# Reading a nanobody interface with a Toprim domain protein

The target, a Toprim domain-containing protein from Candidatus Woesearchaeota (possibly a single domain of it): MSKELEELEDWVSKLRDSEKLIIVEGKKDKIALEKLGIRNIRTLKNPLYKEVEEIAALCKEVVILTDLDKEGKQLYGKIKKDLAKNGVKVDNRFREFLFKNTKLRQIEGICTYLNKI

The starting nanobody: QVQLVESGGRLVQTGGSLRLSCAASGDTFSIGRVGWFRQAPGKEREFVAAIDWSDGNAYYADSVAGRFTISRDNAKNTVALQMNSLKPEDTAIYYCAAGVISRSSGTKPYWGQGTQVTVSS

Here is the predicted structure of the unmutated complex.
Amino acid sequence: MSKELEELEDWVSKLRDSEKLIIVEGKKDKIALEKLGIRNIRTLKNPLYKEVEEIAALCKEVVILTDLDKEGKQLYGKIKKDLAKNGVKVDNRFREFLFKNTKLRQIEGICTYLNKI
Amino acid sequence: QVQLVESGGRLVQTGGSLRLSCAASGDTFSIGRVGWFRQAPGKEREFVAAIDWSDGNAYYADSVAGRFTISRDNAKNTVALQMNSLKPEDTAIYYCAAGVISRSSGTKPYWGQGTQVTVSS
């Protein structure tokens, strides 16, 4: 098993064991993570401000796994800022791991990515 | 499972005060945060206030900050919203919602049925 595969499978296990809500962009992202046994996943719906307010009314801390491309980074920054205004902490460790340690760019592709490494 | 029942909504005059209550029952140990939302006729639902179940930290929408106070009564498993300096714009159905934490299904919202608040001029 490659070192990258070992580390990413450990990441999956830790995320699966997390009690934190996981925010993804869409249904395909949610399905991909669910195939890995990860629960606690909420897709973003428009208008975004209402989605953020509902999350903030219910959660103290979240993980944000929007895609790792330019658009996903912009969305991440907006959601994180809006959640912080409402006292919601963003655990960025899971997202930062993907940036630093993988070439994954689209969350929906994580299962295919795992099979290639 | 968590059940939420709001009470206390009624007709009040502009400048008046009103206290809403949200009674939680069932598996209340898994509640993380309780929030109040409101929806006026023809408008979208909006966030009003939230309180952390365990430590009592409170958060407010800008539109109500300084006028509304959210609080929790541990002994009664209730959350209250004290509404002061009421304006006609505060007229809405007020809903309480609880975020229930579960490892298997994540944070799941439970909603009450709502209580009507009407502020007359």
């Amino acid at each position: 098993m490659s070192k990258e595969l070992e580390e990413l499978e450990d990441w999956v296990s830790k995320l699966r064991d997390s009690e934190k809500l996981i925010i993804v962009e869409g249904k395909k992202d949610k399905i991909a993570l669910e195939k890995l046994g990860i629960r606690n996943i909420r897709t973003l719906k428009n208008p975004l401000y209402k989605e953020v307010e509902e999350i903030a009314a219910l959660c103290k801390e979240v993980v944000i796994l929007t895609d790792l491309d330019k658009e996903g980074k912009q969305l991440y920054g907006k959601i994180k800022k809006d959640l912080a205004k409402n006292g919601v902490k963003v655990d960025n460790r899971f997202r930062e791991f993907l940036f630093k340690n993988t070439k994954l760019r689209q969350i929906e592709g994580i299962c295919t990515y795992l099979n290639k490494i | 499972q968590v059940q939420l029942v709001e009470s206390g909504g009624r007709l009040v005059q502009t400048g008046g005060s009103l206290r809403l209550s949200c009674a939680a029952s069932g598996d209340t140990f898994s509640i993380g945060r309780v929030g109040w939302f409101r929806q006026a006729p023809g408008k979208e639902r909006e966030f009003v206030a939230a309180i952390d179940w365990s430590d009592g930290n409170a958060y407010y929408a800008d539109s109500v900050a300084g006028r509304f106070t959210i609080s929790r009564d541990n002994a009664k498993n209730t959350v209250a919203l004290q509404m002061n300096s009421l304006k006609p714009e505060d007229t809405a159905i007020y809903y309480c919602a609880a975020g229930v934490i579960s490892r298997s299904s994540g944070t799941k919202p439970y909603w009450g049925q709502g209580t009507q608040v009407t502020v007359s001029s």

The site includes a helical stretch of the target, where small Ala56 and Ala57 and hydrophobic Leu58 follow charged Lys50, Glu53 and Glu54 and lead into a loop at Cys59 and Lys60. It also takes in Arg16, Asp17, Glu19 to Leu21, Arg39, Asn40, Arg42, and Asn86 to Val88. Numbering is sequential along each chain and follows no antibody scheme.

Every structure and binding outcome here comes from computation, and none from experiment. Each mutant is made from the best design so far and compared with it. The starting nanobody has no reliably predicted position on the target, so its residues cannot be assigned contacts.

## The CDR loops

What happens if binder Asp52, in CDR2, is changed to Ser? Predicted affinity decreases. Serine is shorter and lacks the negative charge, but neither design is placed well enough to show which difference matters.

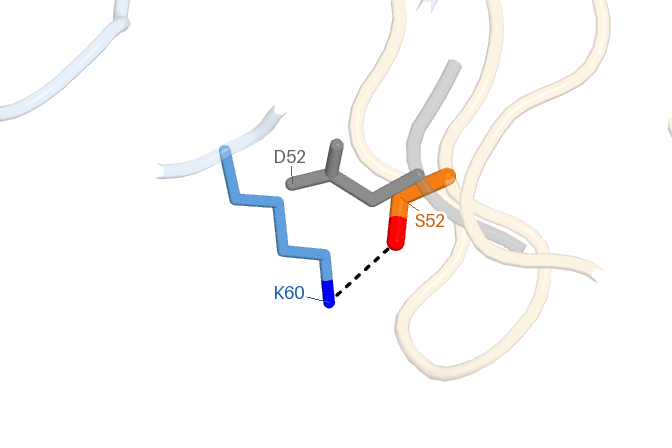
Binder Asp52 to Ser beside target Lys60, with the old side chain in gray, the new one in orange and target residues in blue. Dashes in these pictures mark polar contacts in a single prediction; a bond that most other predictions lack is treated as absent in the text.

How does CDR3 respond to Gly99 to Ser? This mutant comes out behind in the prediction, and its position on the target is uncertain. Serine adds a small polar side chain and restricts a flexible backbone, though no contact ties either effect to the result.

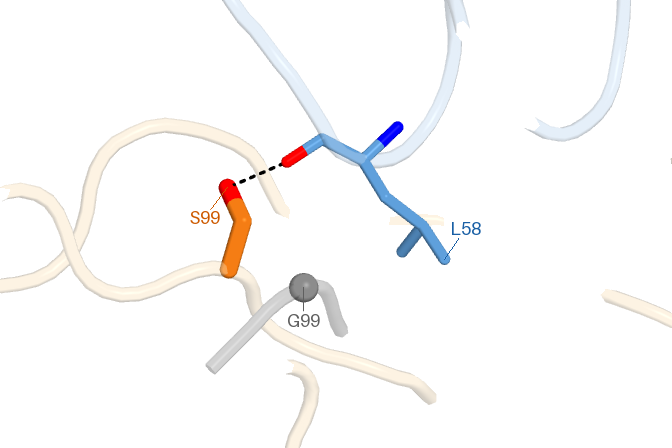
Binder Gly99 to Ser, shown with target Leu58.

And what of Gly99 to Glu, which puts a longer, charged side chain at the same binder position? It is predicted to weaken binding, again with no dependable placement. Taken with the serine result, this suggests that polar side chains may suit position 99 poorly.

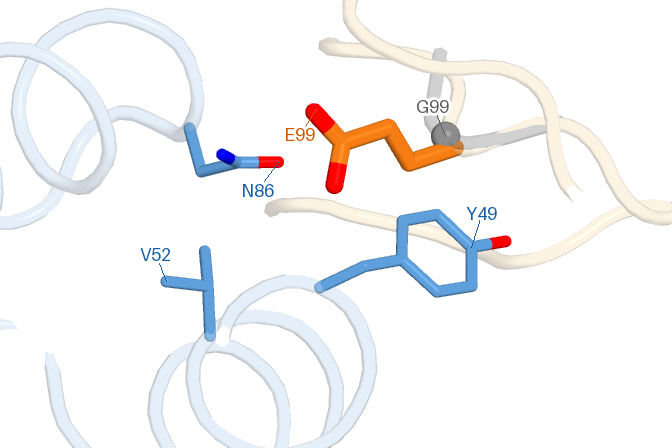
Binder Gly99 to Glu with target Tyr49, Val52 and Asn86, the old binder superimposed on the new pose.

Suppose binder Arg33 to Tyr, in CDR1, is paired with Asp52 to Glu: which way does the prediction move? Predicted affinity falls. An aromatic ring replaces a positive side chain while the acid grows longer, and the unsettled model cannot separate their effects.

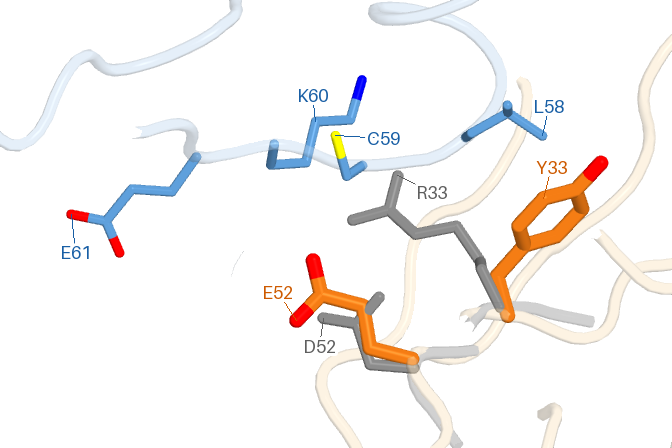
Binder Arg33 to Tyr and Asp52 to Glu with target Leu58, Cys59, Lys60 and Glu61, the old binder superimposed on the new pose.

What does a charge reversal, binder Arg33 to Glu, do by itself? It is predicted to be harmful. There are no trustworthy contacts to inspect, but this single substitution suggests that arginine's charge or reach is useful here.

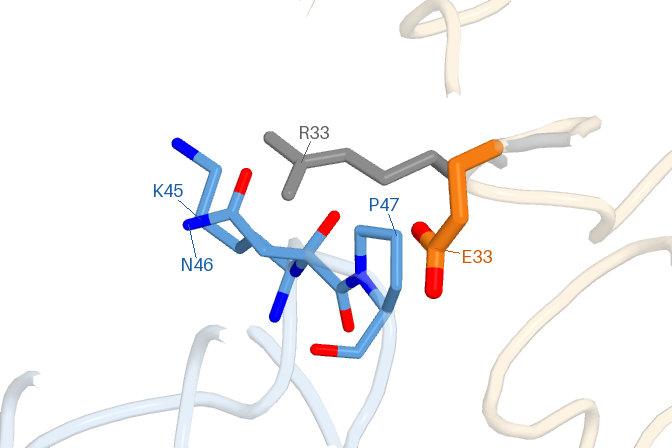
Binder Arg33 to Glu with target Lys45, Asn46 and Pro47, the old binder overlaid on the new pose.

How does CDR2 fare with two neutral amides, from Asp52 to Asn and Tyr59 to Asn? Predicted affinity decreases, and the binding mode stays unclear. The binder gives up both a charge and an aromatic surface, and either loss could be responsible.

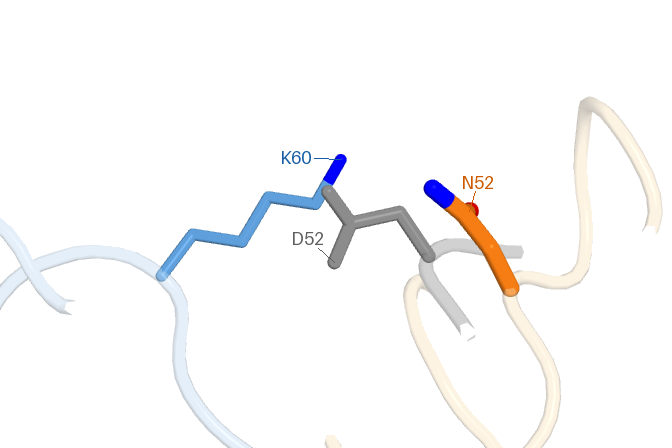
Binder Asp52 to Asn, shown with target Lys60.

What if CDR3's glycine moves along the loop, through Gly99 to Ser and Ser102 to Gly? The pair comes out behind in the prediction, without a credible fit to the target. Serine at 99 is already unfavorable alone, and a glycine at 102 does not make up for it.

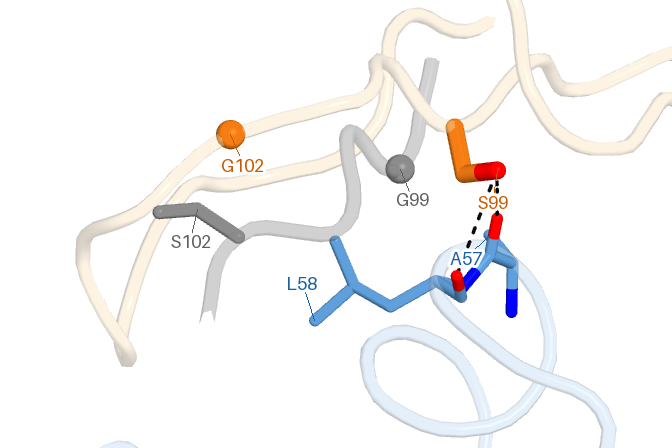
Binder Gly99 to Ser and Ser102 to Gly, shown with target Ala57 and Leu58.

What follows from binder Arg33 to Ile together with Ile101 to Ser? The combination is predicted to weaken binding. CDR1 gains a hydrophobic side chain as CDR3 loses one, but the complex is too uncertain to supply an explanation.

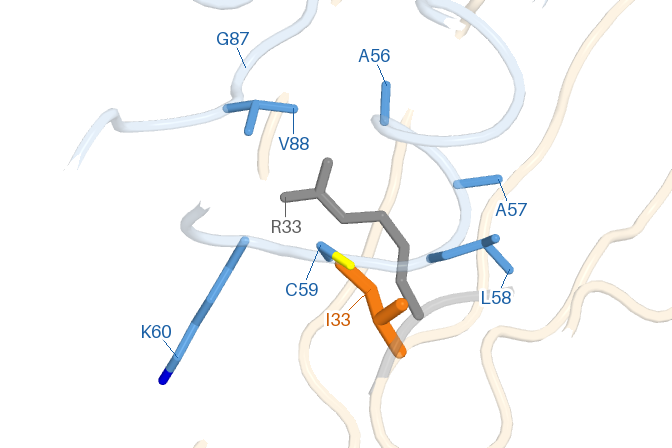
Binder Arg33 to Ile, shown with target Ala56 through Lys60, Gly87 and Val88.

What is the effect of Gly35 to Lys, at the end of the binder's CDR1? Predicted affinity falls, so the starting nanobody remains the best design so far. A long, charged side chain may be hard to accommodate where there was none, although no reliable structure confirms this.

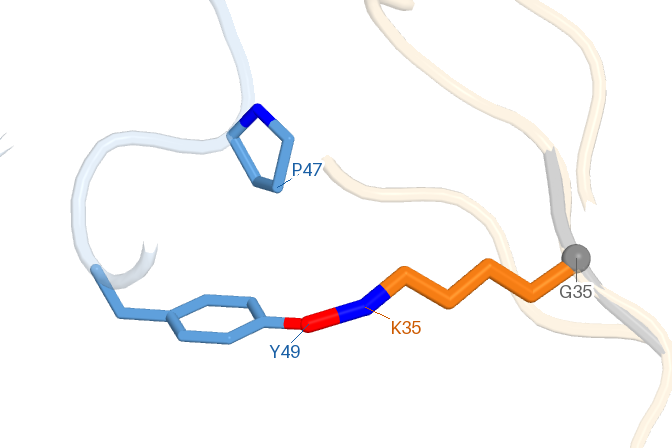
Binder Gly35 to Lys with target Pro47 and Tyr49, the old binder overlaid on the new pose.

How does the binder respond to Phe29 to Ser in CDR1, combined with Gly99 to Ala in CDR3? Predicted affinity increases, and both substitutions are carried forward. The nanobody now has an interpretable position, in which its Ala99 rests against target Leu58 and its Ser29 has no consistent contact with the target.

A methyl group suits a leucine surface better than a hydroxyl or a carboxylate does, which would fit the earlier serine and glutamate results. Yet removing Phe29 could also reshape CDR1, so neither substitution can take the credit alone.

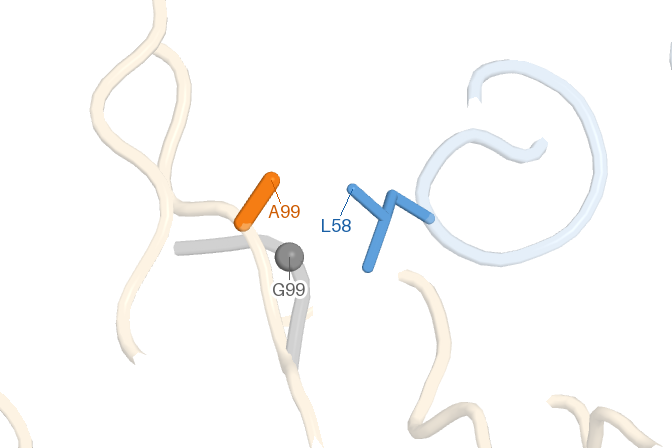
Binder Gly99 to Ala, shown with target Leu58.

## CDR2 and the residues around the target helix

Binder Asn57, in CDR2, makes no lasting contact with the target, so what does Asn57 to Ser do? Predicted affinity is essentially unchanged, and the design keeps Asn57. Serine finds no steady partner either, which probably explains why this exchange of polar side chains looks harmless.

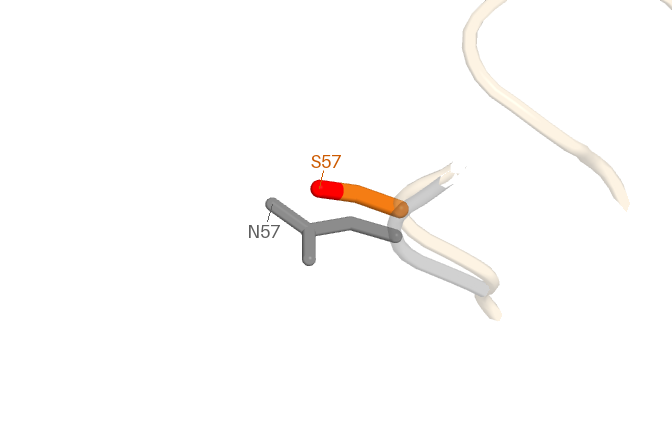
Binder Asn57 to Ser, with no target residue near enough to be drawn.

Binder Ala50 lies against target Ala57, and binder Ala99 against target Leu58. What happens when both grow, through Ala50 to Leu and Ala99 to Phe? Predicted affinity falls sharply, and the mutant can no longer be placed with confidence. Larger side chains may hold the nanobody away from a helix that the alanines fit closely, though either substitution could be the cause. Both alanines stay.

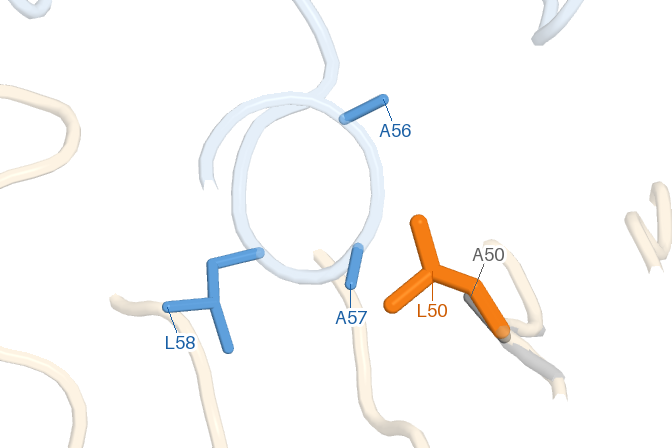
Binder Ala50 to Leu with target Ala56, Ala57 and Leu58, the mutant superimposed on the earlier design's pose.

Binder Ala98, in CDR3, only grazes target Leu58. What comes of Ala98 to Val? It is predicted to strengthen binding, and this mutant becomes the best design so far. Valine likewise just brushes Leu58, so the contacts do not explain the gain. Its branched, nonpolar side chain might steady the base of CDR3.

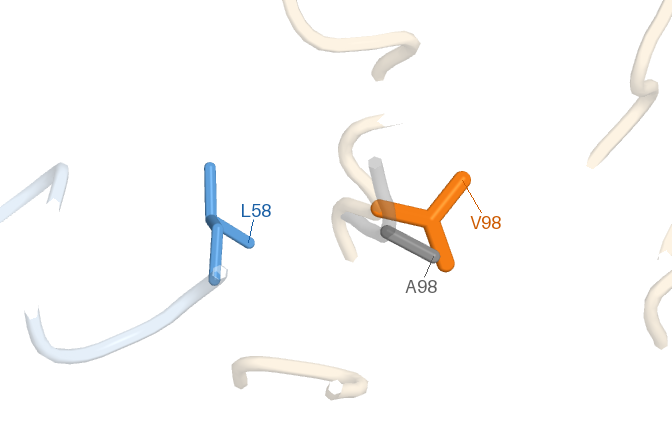
Binder Ala98 to Val, shown with target Leu58.

## CDR3 and the surface around target Leu21

Binder Thr107 sits against target Leu21 and Asn40, while binder Val98 lightly touches Leu58. How do Val98 to His and Thr107 to Asp perform together? They come out far behind in the prediction and are not kept. The binding mode becomes uncertain. A carboxylate beside hydrophobic Leu21 may be costly to strip of water, or histidine may fit poorly at the base of the loop; this mutant cannot distinguish the two.

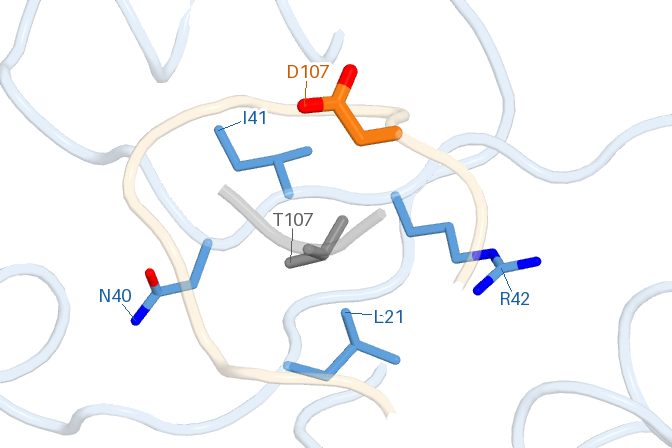
Binder Thr107 to Asp with target Leu21, Asn40, Ile41 and Arg42, the mutant overlaid on the earlier design's pose.

What if the same binder threonine, next to target Leu21 and Asn40, changes alone, as Thr107 to Phe? Predicted affinity rises, and the substitution is carried forward. Phe107 lies against target Leu21 and Arg42. The ring plausibly covers the leucine better than threonine does, and aromatic rings also pair well with arginine side chains.

Elsewhere in CDR3, binder Arg103 now comes close to target Arg16. Two positive charges would normally repel, but any such cost appears to be outweighed.

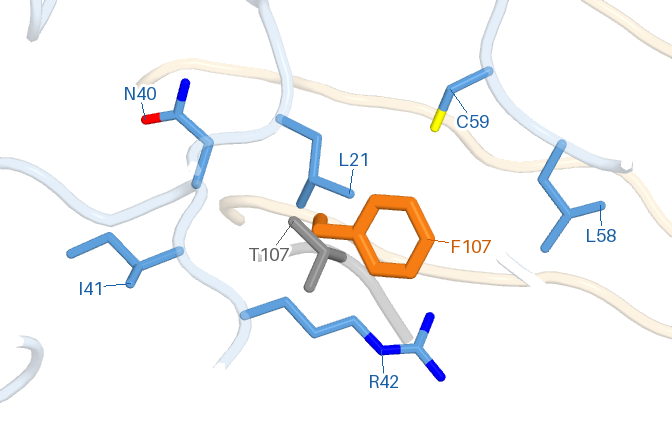
Binder Thr107 to Phe, shown with target Leu21, Asn40, Ile41, Arg42, Leu58 and Cys59.

## The CDR2 contact with target Ala57

Binder Ala50 still rests on target Ala57. What does Ala50 to Asp do there? It is predicted to be very harmful, and alanine is retained. The mutant has no dependable position on the target, perhaps because a larger, charged group is forced into a snug nonpolar contact. Limited room would also fit the earlier mutant carrying leucine here.

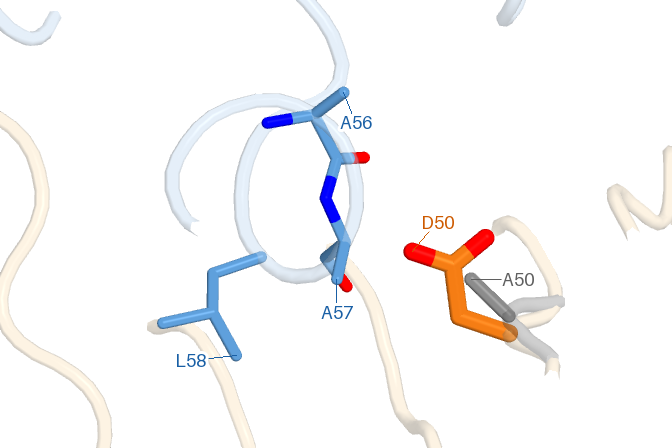
Binder Ala50 to Asp with target Ala56, Ala57 and Leu58, the mutant superimposed on the earlier design's pose.

## The whole interface

The best design overall carries Phe29 to Ser, Ala98 to Val, Gly99 to Ala and Thr107 to Phe. It comes out far ahead of the starting nanobody in the prediction, and its interface is modelled with moderate confidence.

Its sequence is: QVQLVESGGRLVQTGGSLRLSCAASGDTSSIGRVGWFRQAPGKEREFVAAIDWSDGNAYYADSVAGRFTISRDNAKNTVALQMNSLKPEDTAIYYCAVAVISRSSGFKPYWGQGTQVTVSS

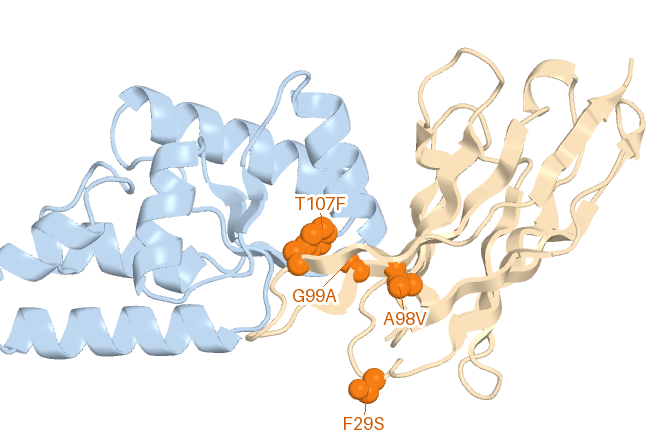
The final complex, with the target in pale blue, the binder in pale orange and the side chains that differ from the start as orange spheres.

What, then, does this target want from a binder? At target Ala57 and Leu58, the predictions favor small nonpolar partners, namely binder Ala50 and Ala99, with valine preferred to alanine at neighboring position 98. The binder's framework meets the same helix: Phe37 contacts target Glu54 and Ala57, and Phe47 contacts Glu53 and Ala57. Binder Arg45 adds a salt bridge to target Glu54 and a backbone hydrogen bond with Lys50. None of these framework residues is tested by substitution.

At the end of that helix, the predictions favor keeping binder Arg33, which hydrogen bonds to the backbone of target Ala56, Asn86 and Gly87 while lying along Ala57 through Lys60. Binder Asp52 rests against target Lys60, binder Ser54 hydrogen bonds to that lysine, and binder Tyr59 covers target Asn86 and Gly87. These contacts may explain why mutants altered at 33, 52 or 59 fall behind, although those comparisons involve uncertain structures and often paired substitutions.

Around target Leu21, the predictions favor larger hydrophobic side chains in CDR3. Phenylalanine at 107 has direct support from a single substitution, and binder Ile101 contacts target Glu19, Lys20, Leu21 and Asn40. Binder Arg103 forms a salt bridge with target Asp17, which may offset its closeness to Arg16.

The predictions disfavor acidic residues at binder positions 33 and 50, polar side chains at 99, serine at 52 and lysine at 35. Extra bulk at 50 and 99, histidine at 98 and aspartate at 107 are also suspect, though each appears only in a pair. Overall, they favor a binder that stays small and nonpolar where its loops meet the helix, keeps an arginine at the helix end, and offers an aromatic ring to target Leu21 and Arg42.